Designing a nanobody against the pilus assembly protein HicB

The target is the bacterial pilus assembly protein HicB, or possibly one domain of it.

Target sequence: MKPEDRYHRFVRWSDEDQCYIGYCPDLYFGGTCHGEQEEATYAELCSIVRDEIAHRLAKGEVLPKPAVRATRDLDFAAA

Starting nanobody: DVQLQASGGGSVQAGGSLRLSCVASQNDVFIYLWGWYRQVPGSQRERVALIDLRSASYAGSVEGRFTISRDNAKNSIYLQMNNLKPEDSAVYYCRAGVLGEYWGQGTQVTVSS

In silico complex, binder last:
């Protein structure tokens, strides 16, 4: 298991920005990267997260506890 | 909460230049993705530029004329607008993290012929 495996990462399309945006909410406020292609944006996101974790560990920092998890929108299911 | 202050707008003749600034008041998180947007009254808000740590992207109508940049030490981004045209007249807004629906007051840019 790699250190970054503990952190949920995802990519979503943004209508306002007309591109994909990558997120890792345990580590970053809001979006982290963007791109025209979903899979490439996810790869970029993973690279950014790996670099961040490597930097923090090299400095002896304690990593955040992973708190973000997938949830289902129950209101969507009821509609 | 992240509070944003956009500034640097004004009036300029066509062909001129302006530089917009946006500063975030919150220092306890890194903000990696920022955007500039603009809106003419009665129209939908348009994305002008995005910047993350590794790349920037632009709306086609401004590419080659506008440049987004960032200063992480100041929690700030900038928009250098060159060769301005009357159709660039709008209220310009910035967003940090491209989250939420808060847009603030923005800064007015007016380009006269």
């Amino acid at each position: 298991m790699k250190p970054e495996d503990r952190y949920h990462r995802f990519v979503r399309w943004s209508d306002e920005d007309q591109c994909y945006i990558g997120y890792c909410p345990d580590l970053y406020f809001g979006g982290t990267c963007h791109g025209e292609q979903e899979e490439a944006t996810y790869a970029e996101l993973c690279s950014i997260v790996r670099d961040e974790i490597a930097h923090r560990l090299a400095k002896g920092e304690v990593l955040p506890k992973p708190a973000v998890r997938a949830t289902r929108d129950l209101d969507f299911a009821a509609a | 909460d992240v509070q944003l202050q956009a500034s640097g707008g004004g009036s300029v003749q066509a062909g001129g230049s302006l530089r917009l600034s946006c500063v975030a008041s919150q220092n306890d998180v890194f903000i990696y993705l920022w955007g500039w947007y603009r809106q003419v009254p009665g129209s939908q808000r348009e994305r002008v530029a995005l910047i993350d740590l590794r790349s920037a992207s632009y709306a086609g109508s401004v590419e080659g004329r506008f440049t987004i940049s960032r200063d992480n030490a100041k929690n700030s981004i900038y928009l250098q607008m060159n060769n301005l045209k009357p159709e660039d007249s709008a209220v310009y807004y910035c967003r940090a993290g491209v989250l939420g629906e808060y847009w603030g007051q923005g800064t007015q840019v007016t380009v006269s012929s």

The site centres on a target strand running from Gly31 to Gly35, with strand residues Ile21 and Tyr23 nearby. Around it lie an aromatic loop (Tyr28, Phe29), an acidic loop (Glu16, Asp17) and a largely acidic helical face (Glu44, Ser47, Ile48, Asp51, Glu52). The nanobody meets this surface with its three CDR loops and part of its framework. Numbering is sequential along each chain and follows no antibody scheme.

All structures and binding outcomes here come from computation, and none has been measured. Each variant is made from the baseline, meaning the best design so far.

1. D52F, in CDR2, makes predicted binding much weaker than the baseline's. The binder's Asp52 lies against target Cys33 and His34, hydrogen bonding to both the backbone and the side chain of the histidine. Phenylalanine is larger and cannot make those bonds, which is a likely cause, although the variant gives no reliable model of the complex to inspect.

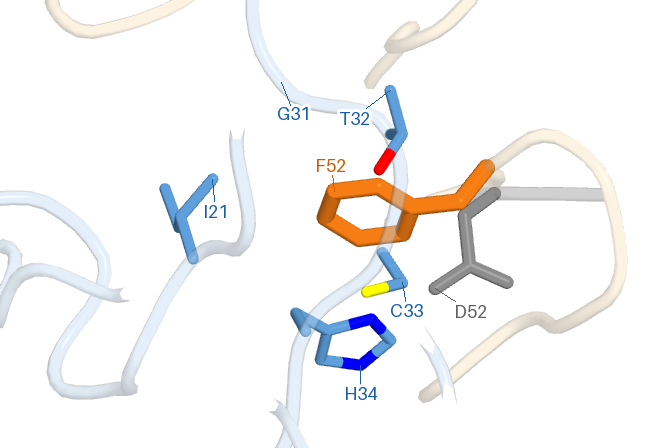
D52F beside target Ile21 and Gly31 to His34, with the old side chain in gray, the new one in orange and target residues in blue. Dashes in these pictures mark polar contacts in a single prediction; a bond that most other predictions lack is treated as absent in the text.

2. With L33R, in CDR1, predicted affinity falls sharply. The binder's Leu33 rests on target Ile21, Gly31 and His34, in the middle of the site. The arginine variant cannot be placed with confidence, so its contacts are unknown. A long, charged side chain is probably a poor match for this fairly nonpolar patch.

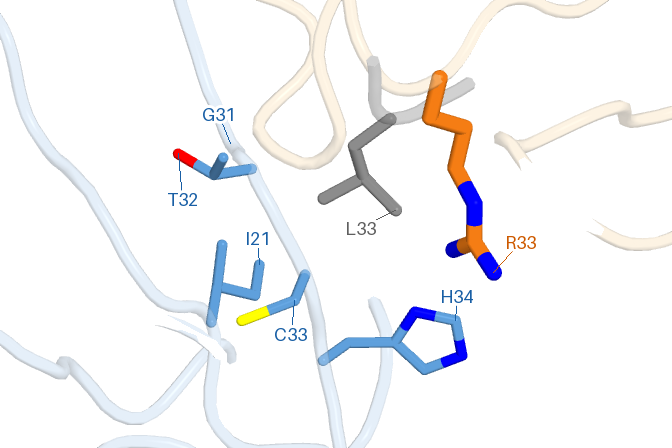
L33R with target Ile21 and the strand from Gly31 to His34.

3. D52Y also leaves predicted binding far weaker, and the binder's position on the target becomes uncertain. Tyrosine has a hydroxyl, but it sits at the far end of a bulky ring, presumably too distant to replace the aspartate's short-range bonds to target His34.

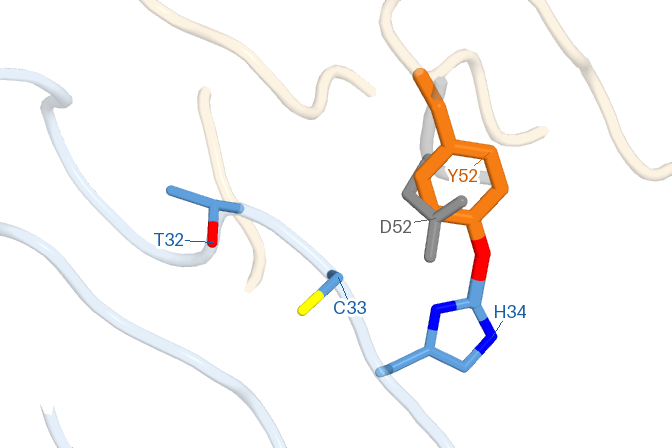
D52Y next to target Thr32, Cys33 and His34.

4. L33A brings a large fall in predicted affinity, again without a dependable structure. Alanine is nonpolar but probably too short to cover target Ile21, Gly31 and His34 as leucine does. Taken with L33R, this suggests that binder position 33 needs both hydrophobic character and enough bulk.

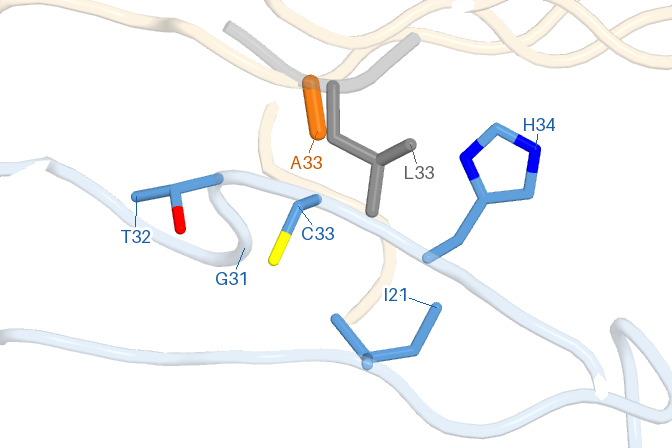
L33A near target Ile21, Gly31 and His34.

5. G97W, in CDR3, weakens predicted binding. The backbone hydrogen bond from binder position 97 to target Gly31 survives, the new ring meets target Asp17, and binder Arg95 gains a salt bridge to that aspartate. However, binder Val2, Leu50 and Asp52 lose their packing against target Phe29, Asp17 and His34, respectively. Making room for tryptophan seems to cost more than the new contacts return.

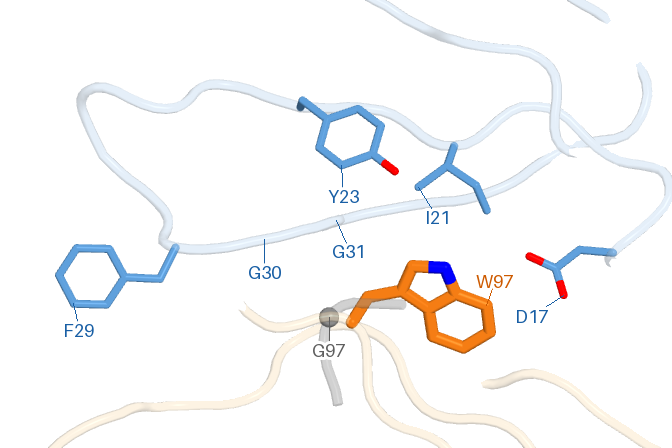
G97W among target Asp17, Ile21, Tyr23 and Phe29 to Gly31.

6. Predicted affinity falls with D52N, though less than with the aromatic replacements. Asparagine bonds to the backbone of target Thr32 and gives up His34. Binder Leu33 also slips off His34, and binder Arg54 shifts its packing from target Glu44 to Ser47. Since the side chain's size hardly changes, the carboxylate itself appears to matter: an amide lacks the charge and replaces an acceptor oxygen with a donor group.

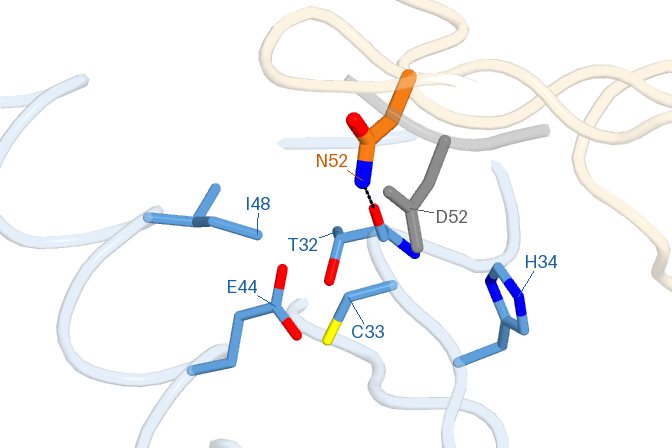
D52N with target Thr32 to His34, Glu44 and Ile48.

7. Y32R in CDR1 and L99R in CDR3 together leave predicted binding about unchanged. Binder Arg32 keeps the tyrosine's contacts with target Tyr28 and Thr32, and turns a hydrogen bond to Glu52 into a salt bridge. Binder Arg99 lies against target Phe29 and Gly30, as leucine does. Arginine's aliphatic stem may stand in for the old packing, and an exposed salt bridge often adds little. The starting design remains the baseline.

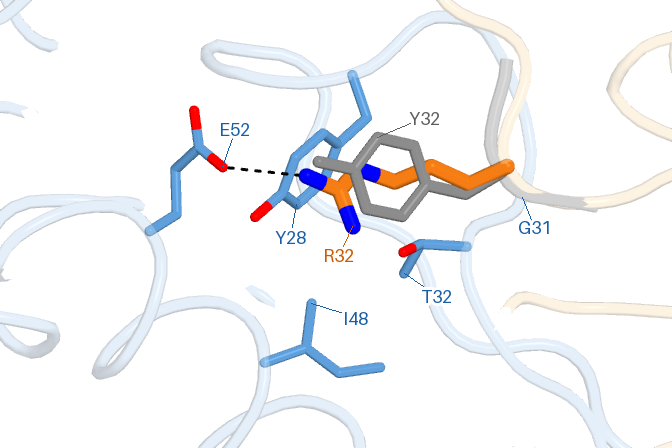
Y32R beside target Tyr28, Thr32 and Glu52.

8. S55R in CDR2 and L99E in CDR3 together make predicted binding stronger. Where binder Ser55 only grazes target His34, arginine rests against it and hydrogen bonds to its backbone and side chain. Binder Glu99 keeps the contact with target Gly30 but leaves Phe29, forming a salt bridge to Arg12 and a hydrogen bond to Tyr23. Both add plausible polar partnerships, so this variant cannot assign the credit. Both mutations enter the baseline.

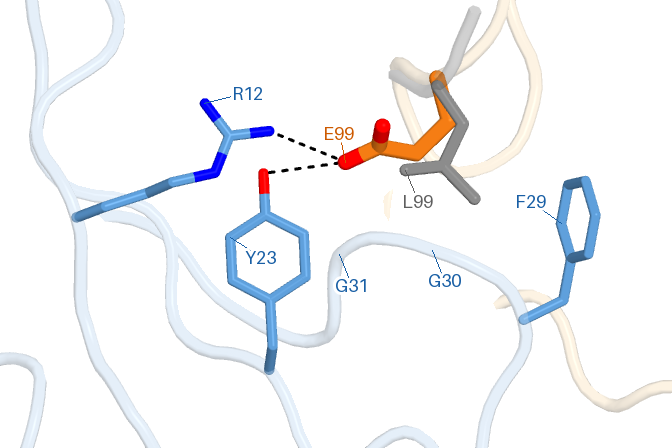
L99E with target Arg12, Tyr23 and Phe29 to Gly31.

9. L50S, in CDR2, lowers predicted affinity against the new baseline. The binder's Leu50 spans target Asp17 and His34, whereas serine reaches only His34. Binder Arg54 also loses touch with target Ile48. Leucine probably serves to fill the space between the acidic loop and the central strand.

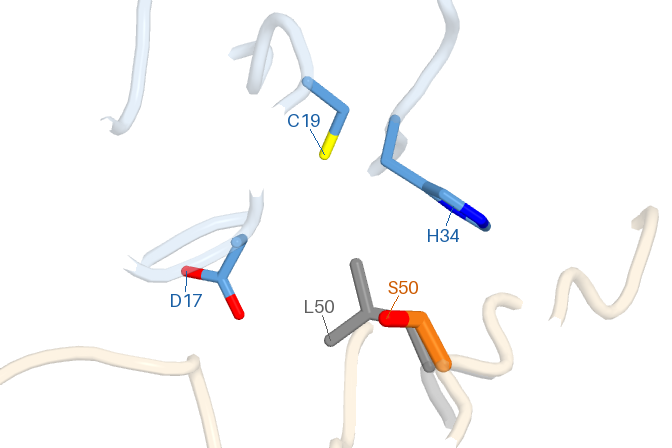
L50S near target Asp17, Cys19 and His34.

10. Pairing L50A with R95L in CDR3 gives much weaker predicted binding. Like serine, binder Ala50 keeps target His34 and loses Asp17, and binder Arg54 again leaves target Ile48. Binder Leu95 has no lasting contact in place of the arginine's salt bridge to target Glu16. Both mutations loosen the hold on the acidic loop, which may explain the size of the loss, but their shares cannot be separated.

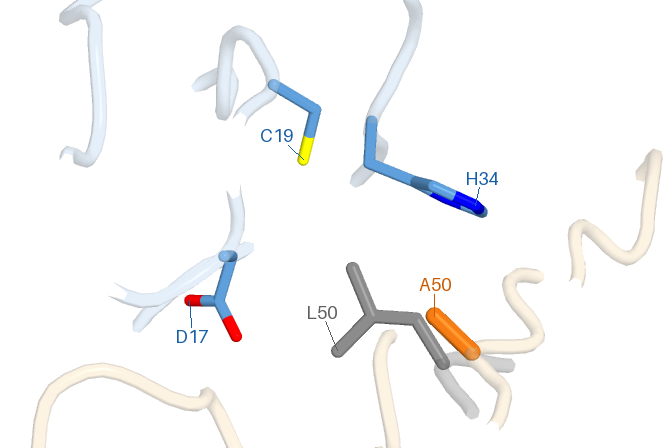
L50A near target Asp17, Cys19 and His34.

11. E99I leaves predicted affinity essentially level, and the baseline keeps Glu99. Isoleucine drops the polar links to target Arg12 and Tyr23 and sits against Phe29 and Gly30, much as the original leucine does. Position 99 seems to accept either arrangement. This hints that Arg55 supplies much of the gain in variant 8, although S55R has not been tested alone.

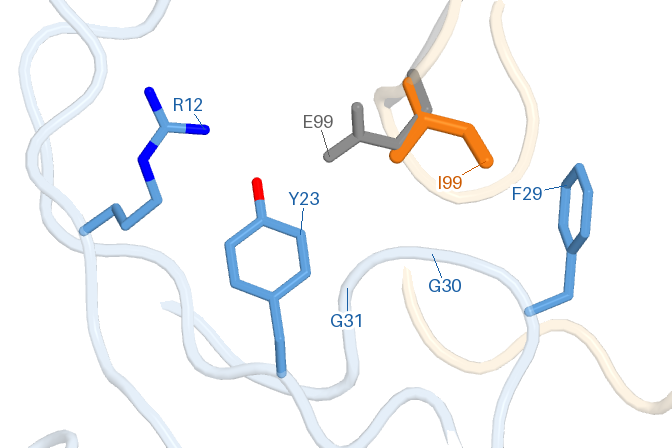
E99I with target Arg12, Tyr23 and Phe29 to Gly31.

12. With R95Y, predicted affinity falls steeply. Tyrosine only brushes target Glu16 and Asp17, and the salt bridge to Glu16 is gone. Binder Val98 gains contact with target Phe29 and Gly30, while binder Val2 loses Phe29. A flexible, positive side chain appears to suit the acidic loop better than a neutral one, in keeping with variant 10.

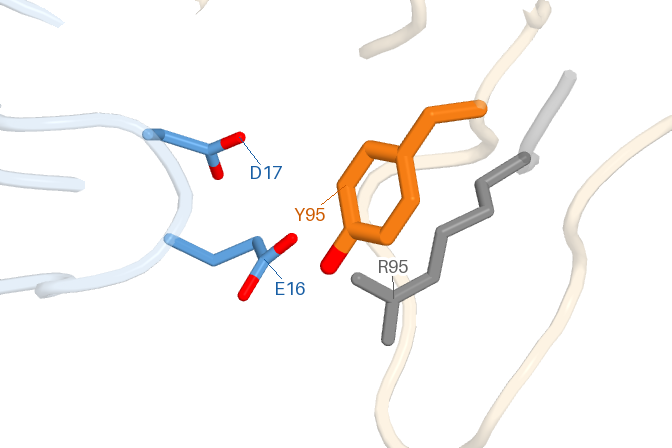
R95Y beside target Glu16 and Asp17.

13. D52T and R54V, both in CDR2, make predicted binding far weaker, with no trustworthy arrangement of the complex. In the baseline, binder Arg54 lies along target Glu44 and Ile48, hydrogen bonds to Ser47 and forms a salt bridge with Asp51. Valine has neither the reach nor the charge for that. Threonine removes a possible repulsion between binder Asp52 and target Glu44, but also the carboxylate that holds His34. Either mutation, or both, could be responsible.

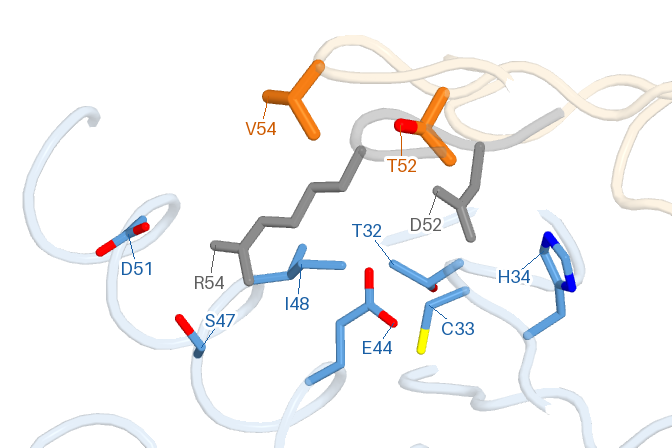
D52T and R54V with target Thr32 to His34, Glu44, Ser47, Ile48 and Asp51.

14. F30L, in CDR1, raises predicted affinity and joins the baseline. The local contacts do not explain why: binder Phe30 has a backbone hydrogen bond to target Phe29, which leucine merely skims. Elsewhere, binder Leu53 gains packing against target Tyr28 and a backbone bond to Thr32, which binder Asp52 now touches too. Lost are the contacts of binder Leu33 with target His34 and binder Arg47 with target Asp17, along with the salt bridge from binder Arg95. The smaller residue may let the loops settle differently.

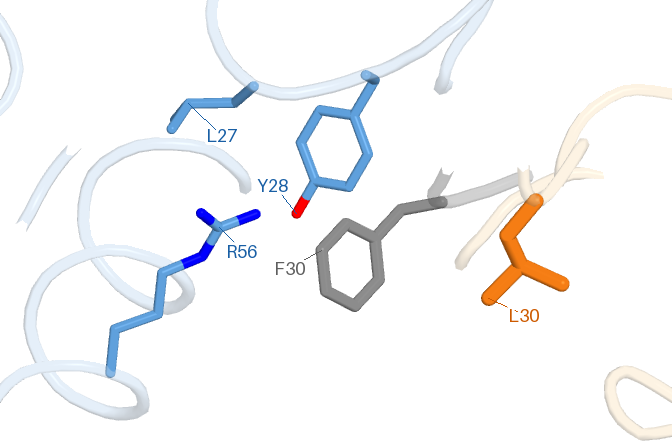
F30L next to target Leu27, Tyr28 and Arg56.

15. Predicted binding is weaker with V98Y, in CDR3. In this baseline, binder Val98 has no persistent target contact, and tyrosine makes only glancing ones with Gly30 and Gly31. The salt bridge from binder Arg95 to target Glu16 returns, so the contacts offer no clear reason for the loss. That bridge alone evidently does not decide the outcome.

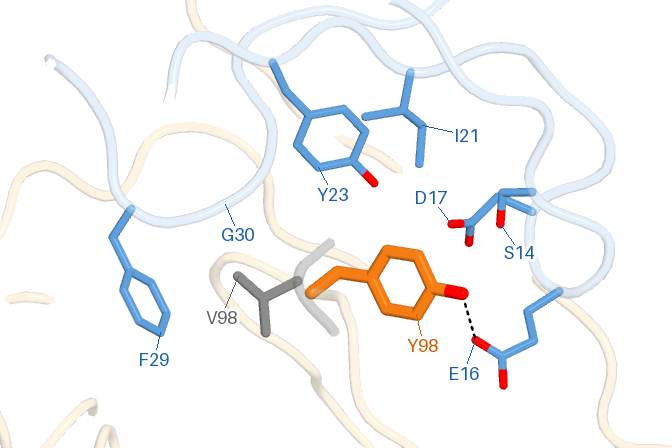
V98Y with target Glu16, Asp17, Ile21, Tyr23, Phe29 and Gly30.

16. Y32G, in CDR1, strengthens predicted binding and is carried forward. By this point binder Tyr32 leans only on target Tyr28, and glycine makes little contact of its own. Binder Leu30, however, now packs against target Tyr28 and Glu52 and forms a backbone hydrogen bond to Phe29. Binder Asp52 and Leu53 give up their recent contacts with target Thr32, and binder Ile31 leaves target Phe29. Removing the ring plausibly gives CDR1 the room or flexibility to seat Leu30, so the benefit may depend on F30L.

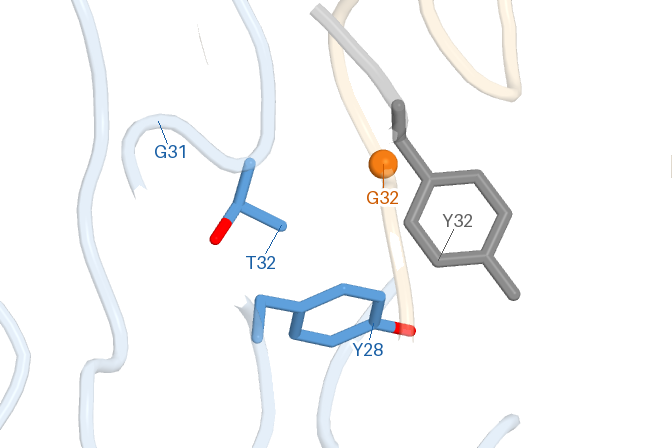
Y32G beside target Tyr28, Gly31 and Thr32.

The best design overall is variant 16, which carries F30L, Y32G, S55R and L99E. Its predicted binding is much stronger than the starting nanobody's, and its interface is modelled with confidence.

Final sequence: DVQLQASGGGSVQAGGSLRLSCVASQNDVLIGLWGWYRQVPGSQRERVALIDLRRASYAGSVEGRFTISRDNAKNSIYLQMNNLKPEDSAVYYCRAGVEGEYWGQGTQVTVSS

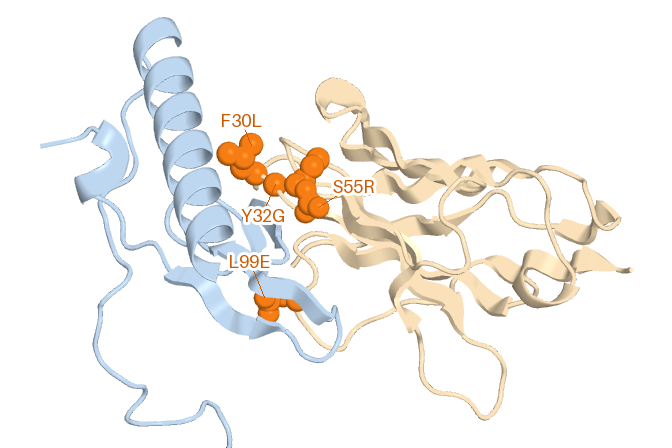
The whole final complex, with the target in pale blue, the binder in pale orange and the side chains that differ from the start as orange spheres.

So what does this target want? Along the central strand, the predictions favor a medium-sized hydrophobic side chain at binder position 33, covering target Ile21, and an aspartate at 52 to hydrogen bond with target His34. Binder Arg55 and Ser57 also bond to that histidine, while the backbones of binder Leu33 and Gly97 pair with target Gly31.

On the acidic flanks, the predictions favor long, positive side chains: binder Arg54 toward target Asp51, and binder Arg95 near target Glu16. Binder Leu50 provides the bulk to reach target Asp17, alongside framework residues Tyr37 and Arg47. At the aromatic loop, the preferred combination is leucine at binder position 30 with glycine at 32. Position 99 is permissive, doing about equally well with glutamate or isoleucine.

The changes to avoid, on these predictions, are aromatic rings or an amide at binder position 52, a charged or very small residue at 33, a short one at 50, a neutral one at 95, and bulky aromatics at 97 or 98.